The target was a HicB-like antitoxin domain-containing protein from an unclassified member of Candidatus Peregrinibacteria, and the sequence used may be a single domain of it. HicB proteins are the antitoxin halves of bacterial toxin-antitoxin pairs.

The target sequence was: MSAVMSFPNVAIELIPDLEQGGFTAHIPDIPAYGEGETEEEAIADLKVGLQAFIEENGMQAALDLINSPSQLREMNFGELVAHG

The site combined three kinds of surface. Strand residues I15 to D17, G21 to T24, H26, E35 and G36 formed one side, and the loop from D29 to Y33 crossed the middle. Helical residues, chiefly D45 to N57 with A61 and L65, formed the other side. Acidic groups (D17, E19, E35, E37, D45, E56) surrounded apolar patches around P31, A52 and F53.

The binder was an antibody Fv, with its heavy chain (HC) and light chain (LC) each numbered sequentially.

The starting sequences were: VH: EVQLVESGGGLVQPDGSLRLSCAVSGYSFSSIRKMNWIRQTPGKGLEWVASVTSSGFTRYNPSVKGRITISRDGSKNTFYLQMNSLRAEDTAVYYCAKLGYIGFYLVLDVWGQGTLVTVSS VL: DIQLTQSPSSLSASVGDRVTITCRASKSISNNYLNTLNWYQQKPGRAPKLLIYAESKLASGVPSRFSGSGSGTHFTLTISSLQPEDFATYYCQQRDGFRFTFGQGTKVEIK

Predicted starting complex, target first:
């Protein structure tokens, strides 16, 4: 326990920029992102972006978004396009 | 009231250089997540030129990469666009525009009034 | 890159007319808060001004005669009853990753 109030774990998606180099980082479901030359810099910048979202919308808005996470499911693409 | 004021435009010869400034007032400079330079050529539309994040990370339109550098200076509440090796096609009105939140949405919410750069031989 | 194509490139209209401008994207616009289709109004000698964001939401101070709609690749801006101050050029805009792209503009002129 690292805090008085326990916050949920979140996934961070890191996407390389193949044209200009660097990375973008974001938390799925939260409208905040970060950019940087390395993954670590992009995550550090995401902290700044998340702070900006929270300043505009409040901490509760961020918590509400991450407390209703999307779910990942795998399916064969052929099944999705098959005649139904 | 957030205000962005561009300056530094003017007449310049081909292959010359200019530094444009975007001064910020009425808003916390450090709270600007991303500043953008967008240009408008006469008789044509709007074209994104460059961006810089609050962390100093920069991105450029490929059409200007290598000739244009965006930067920020928090001590002066100002963003800069250094333009080198200028060509006739760089003639445009140059705007700075910040990326900001309206609710949950990130949009180009505040623009400056623009500064004209004219490249003529 | 997503390209935005506006139609028409220009139009002439009278005060009181209903005006519709379309914006077509070369790829579907993302459904998240970070990448939306927005509209800007620009009067001669002035900077662009945000008019509509997130396809249909009016920016602060924008009159209710302006409306936006659409999703995917097809978007519209409508002015229900054109006023003298509405003669301007209108641009659609979106972000594709880190790039901002704009439609070529639609100039609305007095008939």
């Amino acid at each position: 326990m690292s805090a008085v109030m326990s916050f949920p774990n979140v996934a961070i998606e890191l996407i390389p920029d193949l044209e200009q180099g660097g990375f973008t980082a974001h938390i799925p479901d939260i409208p905040a992102y970060g950019e940087g030359e390395t993954e670590e810099e992009a995550i550090a910048d995401l902290k700044v972006g998340l702070q900006a979202f929270i300043e505009e919308n409040g901490m509760q808005a961020a918590l509400d978004l991450i407390n209703s996470p999307s779910q990942l499911r795998e399916m064969n693409f052929g099944e999705l396009v098959a005649h139904g | 009231e957030v205000q962005l004021v561009e300056s530094g435009g003017g007449l310049v010869q081909p292959d010359g250089s200019l530094r444009l400034s975007c001064a910020v007032s009425g808003y916390s400079f450090s709270s600007i997540r991303k500043m953008n330079w967008i240009r408008q050529t006469p008789g044509k539309g709007l074209e994104w030129v460059a961006s810089v994040t609050s962390s100093g990370f920069t991105r450029y339109n490929p059409s200007v990469k290598g000739r244009i550098t965006i930067s920020r200076d928090g001590s002066k509440n100002t963003f800069y666009l250094q333009m080198n090796s200028l060509r006739a096609e760089d003639t445009a009105v140059y705007y700075c525009a910040k990326l900001g939140y309206i609710g949950f949405y990130l949009v180009l919410d505040v623009w400056g009034q623009g500064t004209l750069v004219t490249v003529s031989s | 890159d997503i390209q935005l194509t506006q139609s028409p490139s220009s139009l002439s209209a009278s005060v009181g007319d209903r005006v519709t401008i379309t914006c077509r994207a070369s790829k579907s616009i993302s459904n998240n808060y970070l990448n939306t289709l927005n509209w800007y109004q620009q009067k001669p000698g002035r900077a662009p001004k945000l008019l509509i964001y997130a396809e249909s939401k009016l920016a602060s101070g924008v009159p209710s005669r302006f409306s936006g709609s659409g999703s995917g690749t097809h978007f519209t801006l409508t002015i229900s009853s054109l006023q003298p101050e509405d003669f301007a050029t209108y641009y659609c805009q979106q972000r594709d990753g880190f790039r901002f792209t704009f439609g070529q503009g639609t100039k609305v002129e007095i008939k």

In the starting model, HC R33 and K34 (CDR-H1) and R59 (CDR-H2) met target acids, HC F104 (CDR-H3) lay among P31, F53, N57, A61 and L65, and LC L34 (CDR-L1) and R95 (CDR-L3) covered Y33. Every structure and every binding outcome in this section was computed; none was measured.

### LC L34W

Following LC L34W, the binder was predicted to bind the target about as tightly as the working design, which was kept. L34, in CDR-L1, had rested against target P31 and Y33. W34 kept both and reached H26 as well. Elsewhere, however, HC R59 lost its salt bridge with E35 and HC Y60 its hydrogen bond to Q20, losses that may have offset the wider aromatic contact.

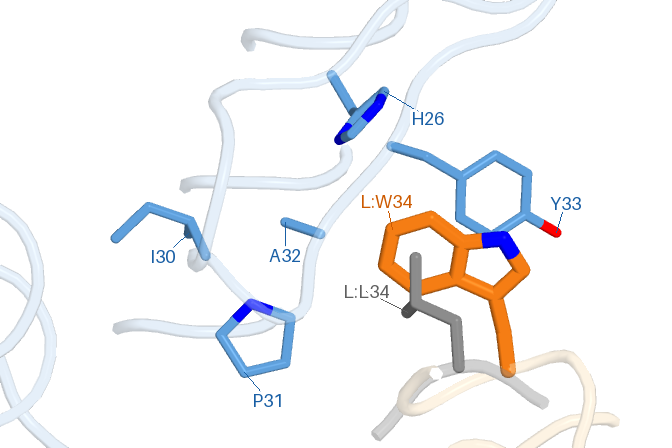
LC L34W in CDR-L1, with the old side chain in gray, the new one in orange and target residues H26, I30, P31, A32 and Y33 in blue. Throughout, dashed lines are the polar contacts of just the one model drawn; the discussion ignores those that don't recur across predictions.

### HC R33Y/F57R

HC R33Y/F57R, set against the working design, was predicted to be roughly equivalent, and the working design stood. In CDR-H1, R33 had paired with target D45; Y33 gave up that charge pair but kept a hydrogen bond to the backbone of the target's own Y33. In CDR-H2, F57 had covered E35, G36 and E37, whereas R57 formed salt bridges with D17 and E37. One charge contact was thus exchanged for others, which may be why the prediction scarcely moved.

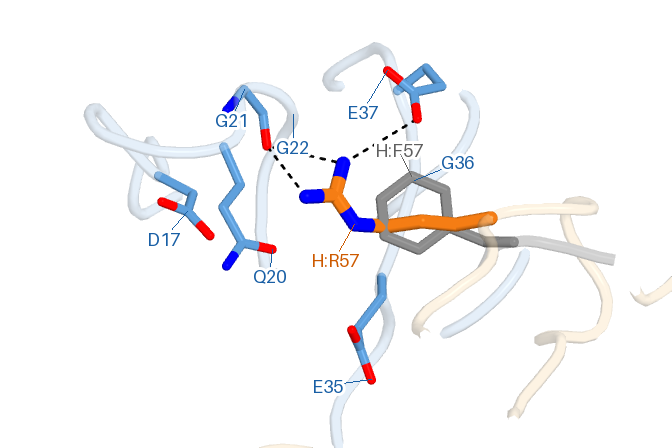
HC F57R in CDR-H2, with target residues D17, Q20, G21, G22, E35, G36 and E37.

### HC Y60F

Binding to the target was assessed for the HC Y60F candidate, which was predicted to bind about as strongly as the working design; the mutation was not carried forward. Residue 60, in CDR-H2, held target Q20 through its own backbone, before and after the change. Removing the tyrosine hydroxyl left that bond in place, which probably explains the small effect.

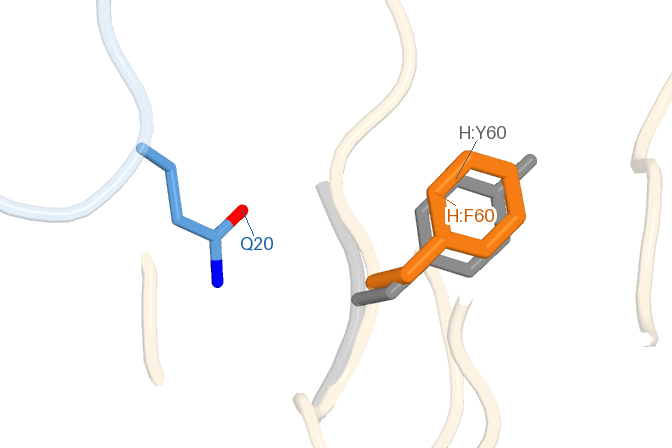
HC Y60F in CDR-H2, beside target Q20.

### HC L99I

With HC L99I, the predicted hold of the binder on the target was essentially unchanged, and the working design was retained. L99, at the start of CDR-H3, had lain against target Y33; I99 made no lasting contact. The loss of this one apolar contact appeared to cost little, perhaps because other binder residues still covered Y33.

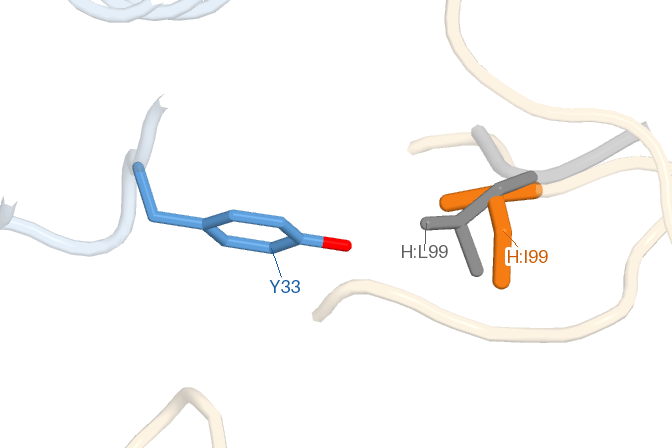
HC L99I in CDR-H3, near target Y33.

### HC F57L/LC L34F

Were the binder to carry HC F57L/LC L34F, its affinity for the target was predicted to fall, so neither mutation was kept. HC L57 still touched E35 and G36 but no longer E37, and the salt bridge from HC R59 to D17 disappeared. LC F34 meanwhile gained H26 and A32 beside P31 and Y33. The lost charge pair may have outweighed the added aromatic contact, though the two mutations were not separated.

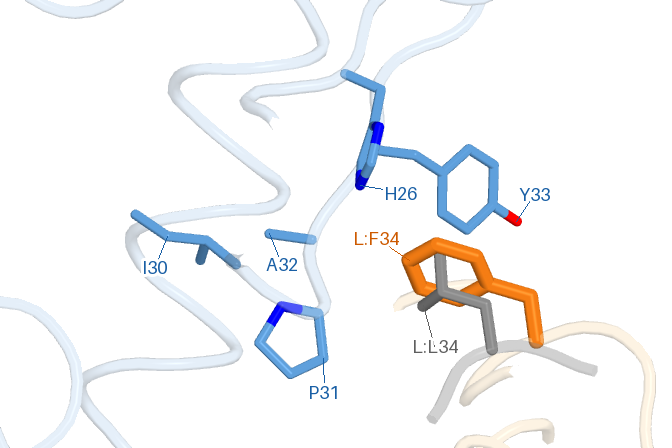
LC L34F in CDR-L1, with target residues H26, I30, P31, A32 and Y33.

### HC S31G/LC Y33V

Following HC S31G/LC Y33V, the binder was predicted to bind about as tightly as before, and the working design did not change. HC S31, in CDR-H1, had only grazed target E55, and G31 lost even that. LC Y33, in CDR-L1, had rested against P31, and V33 still did. A smaller apolar side chain seemed sufficient beside this proline.

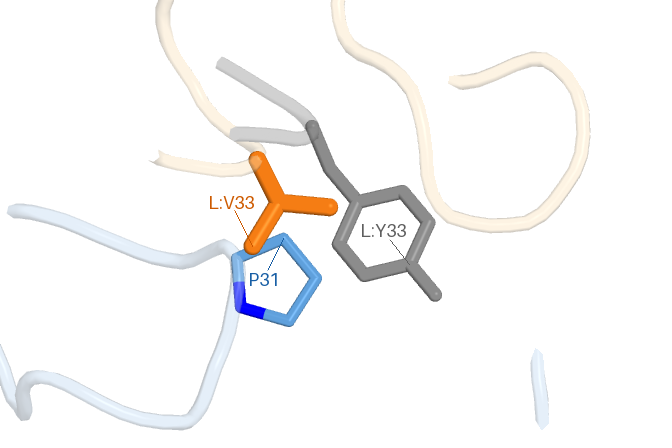
LC Y33V in CDR-L1, against target P31.

### HC K34R/L99G

HC K34R/L99G, set against the working design, was predicted to be weaker and was dropped. In CDR-H1, K34 had paired with target E35; R34 kept that pair and added D45. G99 left Y33 uncovered by that residue. The binder also settled differently on the target, and HC R33 lost its hydrogen bond to the backbone of Y33. The extra charge pair evidently did not compensate, but which mutation was responsible could not be told.

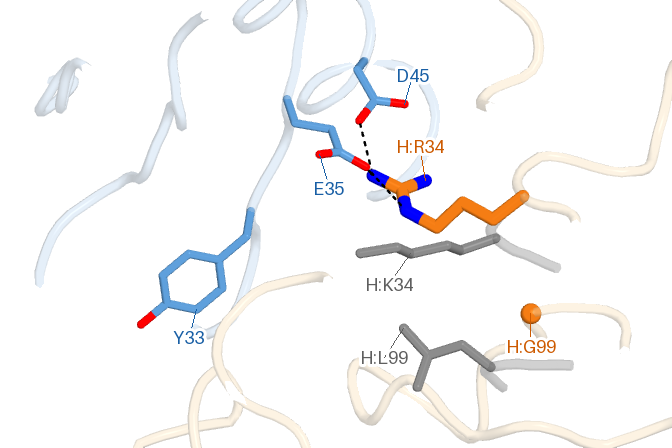
HC K34R and L99G, with target residues Y33, E35 and D45.

### HC R33L

Binding to the target was assessed for the HC R33L candidate, which was predicted to bind more strongly than the working design and replaced it. R33 had made a salt bridge with D45, a hydrogen bond to the backbone of Y33, and contacts with V48, G49 and A52. L33 kept only V48 and A52. The gain despite the lost polar bonds suggests that an apolar side chain suited this aliphatic stretch of helix better than a charged one.

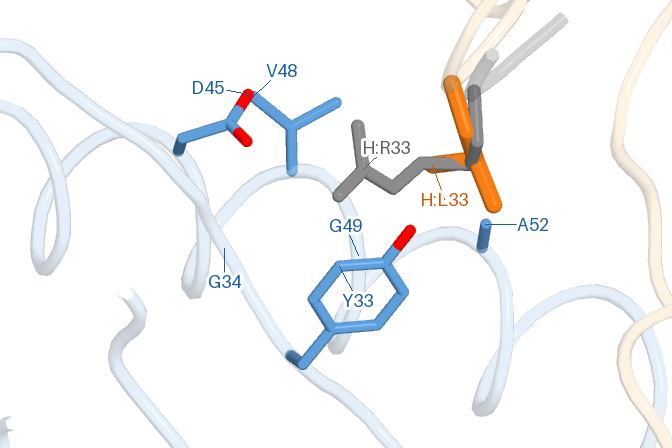
HC R33L in CDR-H1, with target residues Y33, G34, D45, V48, G49 and A52.

### HC S55F/Y101H

With HC S55F/Y101H, the predicted hold of the binder on the target loosened greatly, and the working design was kept. S55, in CDR-H2, had merely brushed E35 and D45, while F55 lay against A44, D45 and V48. In CDR-H3, H101 still met A52, F53 and E56 but lost the tyrosine's hydrogen bond to the backbone of P31. That lost bond may have contributed, although the bulky F55 was not tested apart from it.

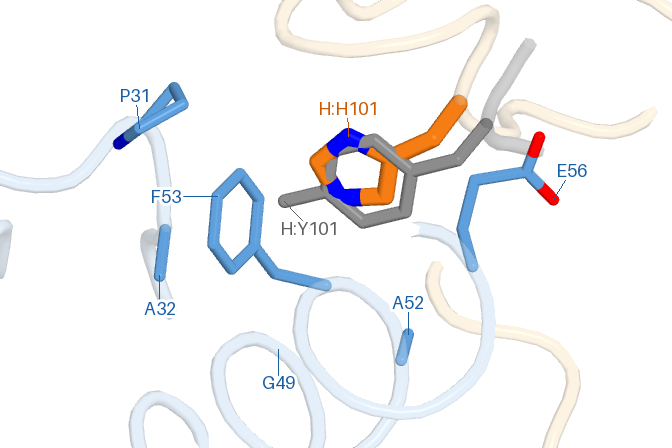
HC Y101H in CDR-H3, with target residues P31, A32, G49, A52, F53 and E56.

### HC Y101L/LC R95Y

Were the binder to carry HC Y101L/LC R95Y, its affinity was predicted to fall, and neither mutation was adopted. HC L101 lost the hydrogen bond to P31 and all contact with A52, F53 and E56, touching P31 and Y33 instead. LC R95, in CDR-L3, had bonded to Y33 and lain against it; Y95 only skimmed E35. Both changes removed established contacts, so the blame could not be divided.

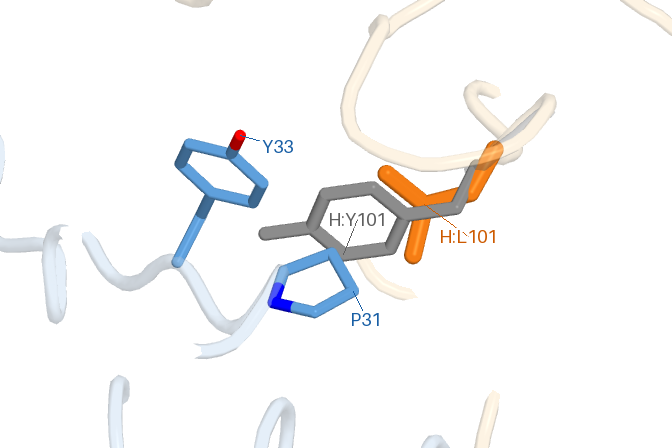
HC Y101L in CDR-H3, with the old binder laid onto the new pose and target residues P31 and Y33 shown.

### LC R95F

Following LC R95F, the binder was predicted to bind about as tightly as the working design, which stayed as it was. F95 surrendered the arginine's hydrogen bond to target Y33 but still lay against that ring. Aromatic contact may have made up for the lost polar one.

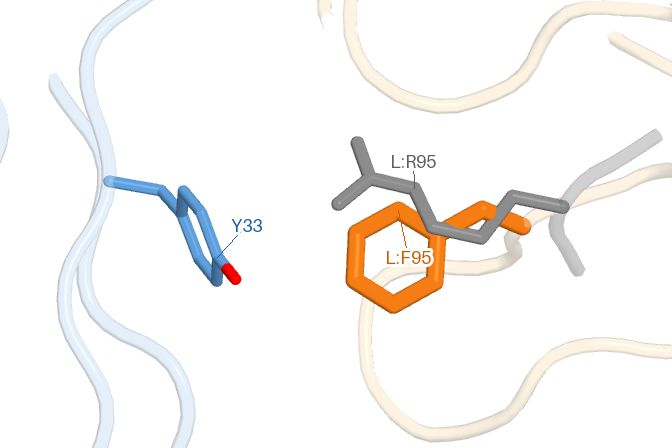
LC R95F in CDR-L3, beside target Y33.

### HC F57L/L99A/F104Y

HC F57L/L99A/F104Y, set against the working design, was predicted to be far weaker, and all three mutations were discarded. L57 lost E37, and A99 no longer reached Y33. In CDR-H3, Y104 touched the same residues as F104: P31, F53, N57, A61 and L65. These contacts do not account for so large a drop. A hydroxyl placed in a mostly apolar pocket is one possible cost, but it was not isolated.

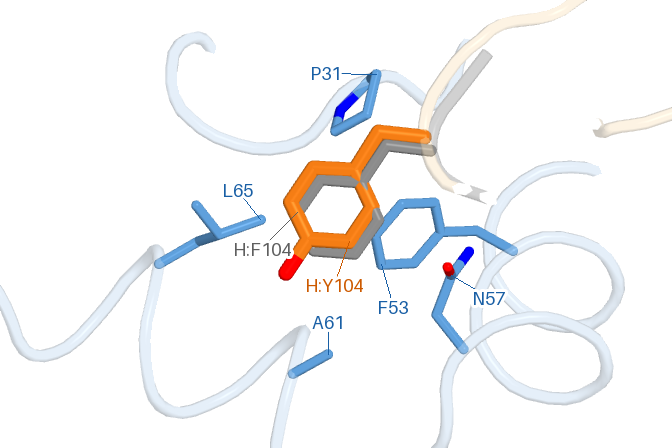
HC F104Y in CDR-H3, with target residues P31, F53, N57, A61 and L65.

### HC T53V/LC R95F/G97M

Binding to the target was assessed for the HC T53V/LC R95F/G97M candidate, which was predicted to bind more strongly than the working design and took its place. HC V53, in CDR-H2, touched D45 as well as E35. LC F95 kept its contact with Y33, and M97, where glycine had made no lasting contact, lay against T24 and Y33. LC F98 also moved onto I15 and P16. Since R95F alone had been roughly neutral, the gain probably needed T53V, G97M or the combination.

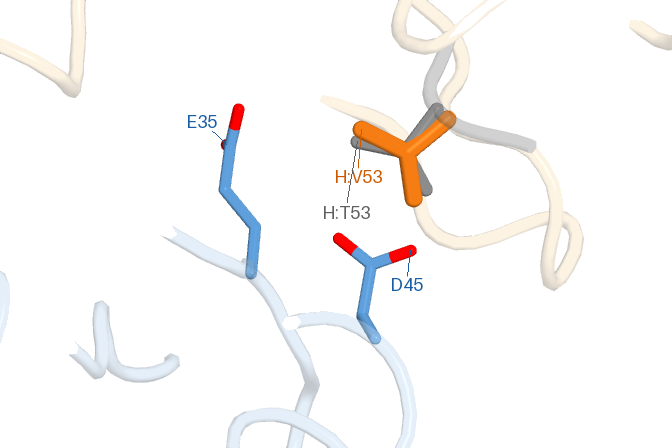
HC T53V in CDR-H2, with target residues E35 and D45.

### HC L33F/LC M97L

With HC L33F/LC M97L, the predicted hold of the binder on the target tightened, and both mutations were carried forward. HC F33 kept A52 but released V48 and G49. LC L97 exchanged the methionine's contacts with T24 and Y33 for a hydrogen bond from its backbone to T24. Nearby, HC K34 gained a hydrogen bond to Y33, and HC R59 one to T24. These new polar bonds may have helped, but the shares of the two mutations remained unknown.

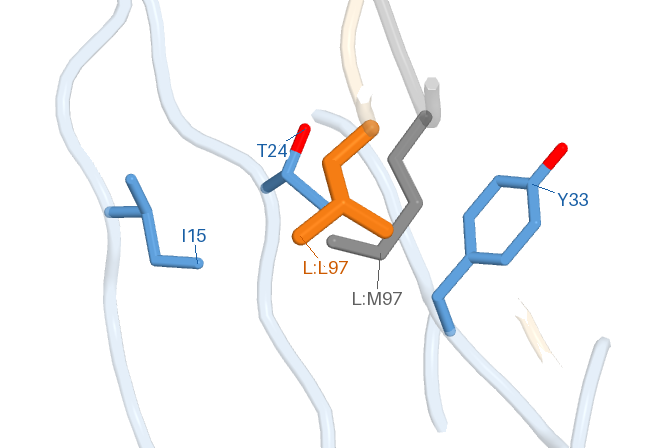
LC M97L in CDR-L3, with target residues I15, T24 and Y33.

### HC F33Y/L99V/LC F95A

Were the binder to carry HC F33Y/L99V/LC F95A, its affinity was predicted to fall sharply, and the working design was retained. HC Y33 regained V48 and G49 and bonded to the backbone of target Y33, but lost A52. HC V99 and LC A95 both lost their hold on Y33, and LC L97 lost its bond to T24. Thinner apolar cover over Y33 may have mattered, though three changes were mixed here.

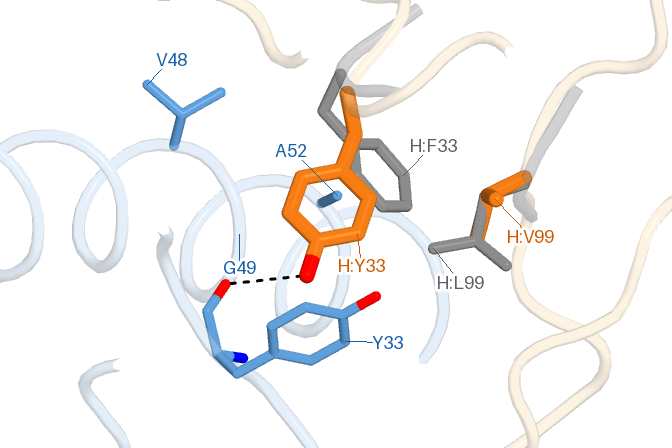
HC F33Y and L99V, with target residues Y33, V48, G49 and A52.

### LC L34Q

Following LC L34Q, the binder was predicted to bind less tightly, and the working design was kept. L34 had by then come to cover H26, P31, A32 and Y33. Q34 kept only P31 from that group as a packing partner, while forming hydrogen bonds to H26 and to the backbone of I30. The new polar bonds apparently did not repay the lost apolar contact.

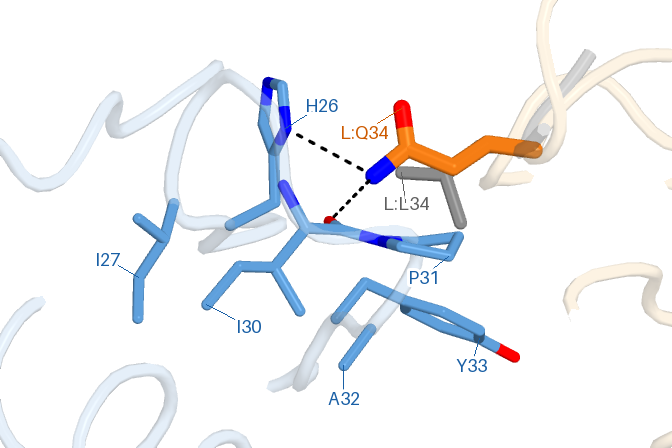
LC L34Q in CDR-L1, with target residues H26, I27, I30, P31, A32 and Y33.

### HC Y101F/LC F95M/L97S

HC Y101F/LC F95M/L97S, set against the working design, was predicted to be far weaker and was rejected. HC F101 still covered P31, A52, F53 and E56 and added A32, but without the hydroxyl it lost the bond to the backbone of P31. LC M95 dropped Y33, and S97 dropped T24. Several anchors went together, so the large loss could not be assigned to one.

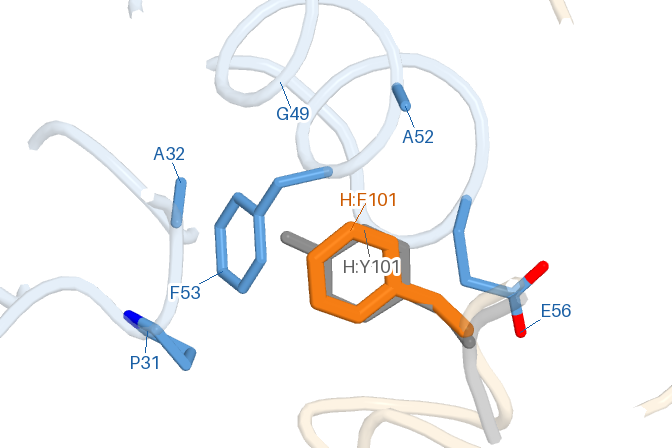
HC Y101F in CDR-H3, with target residues P31, A32, G49, A52, F53 and E56.

### HC Y60N

Binding to the target was assessed for the HC Y60N candidate, which was predicted to bind about as strongly as the working design; the mutation was not adopted. As with Y60F, the backbone of residue 60 kept its hydrogen bond to Q20, so the side chain probably contributed little.

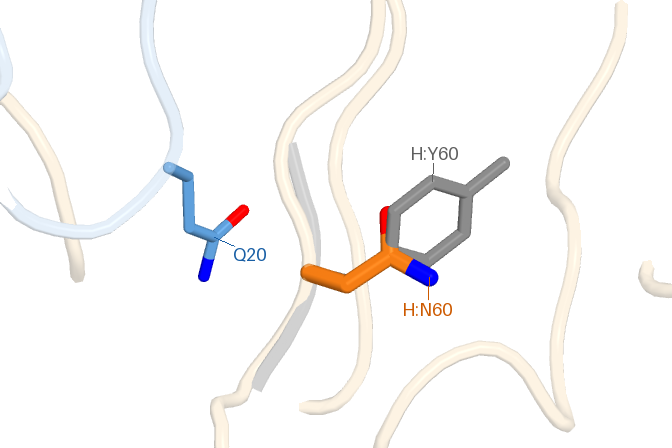
HC Y60N in CDR-H2, beside target Q20.

### The resulting design

The best design overall was the one reached with HC L33F/LC M97L. Relative to the start it carried HC R33F/T53V and LC R95F/G97L, and it was predicted to bind far more strongly.

Its sequences were: VH: EVQLVESGGGLVQPDGSLRLSCAVSGYSFSSIFKMNWIRQTPGKGLEWVASVVSSGFTRYNPSVKGRITISRDGSKNTFYLQMNSLRAEDTAVYYCAKLGYIGFYLVLDVWGQGTLVTVSS VL: DIQLTQSPSSLSASVGDRVTITCRASKSISNNYLNTLNWYQQKPGRAPKLLIYAESKLASGVPSRFSGSGSGTHFTLTISSLQPEDFATYYCQQFDLFRFTFGQGTKVEIK

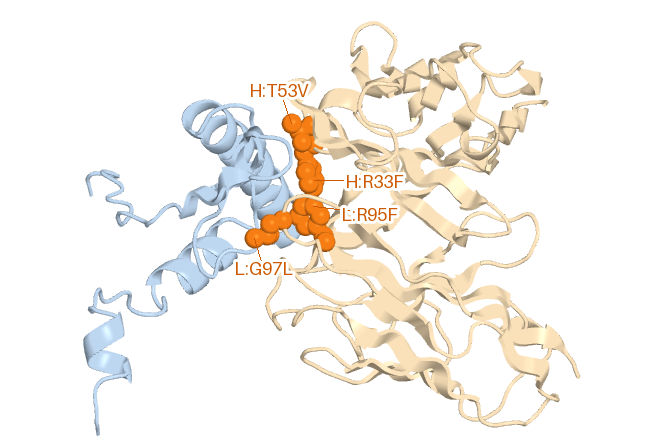
The whole complex, with the target in pale blue, the binder in pale orange, and the side chains that differ from the start as orange spheres.

### What this target wants from a binder

The predictions favored an apolar residue at HC 33, facing the A52 stretch of the helix. Leucine improved on arginine by itself, and phenylalanine then appeared in a better pair. Around it, positive charge suited the acidic rim: HC K34 met E35, and HC R59 met D17 and E35. Adding more charge at HC 34 gave no evident benefit.

In CDR-H3, the safest choice was to keep Y101, which combined broad contact with a hydrogen bond to the backbone of P31. Every candidate that replaced it was predicted to be weaker, though always alongside other mutations. F104 filled the pocket formed by P31, F53, A61 and L65, and its one replacement, tyrosine, came in a much weaker combination.

On the light chain, position 34 favored an apolar side chain over glutamine, with tryptophan no better than leucine. Position 95 tolerated phenylalanine in place of arginine, both of which covered Y33; candidates that lost this contact were weaker, but never through that change alone. Position 97 appeared in better combinations as methionine or leucine and in a much weaker one as serine.

HC 60 was permissive, since its backbone made the contact, and HC 99 accepted isoleucine. What the predictions advised against was giving up apolar cover over P31 and Y33 for polar groups, or assuming that an added contact or charge pair would by itself bring tighter binding.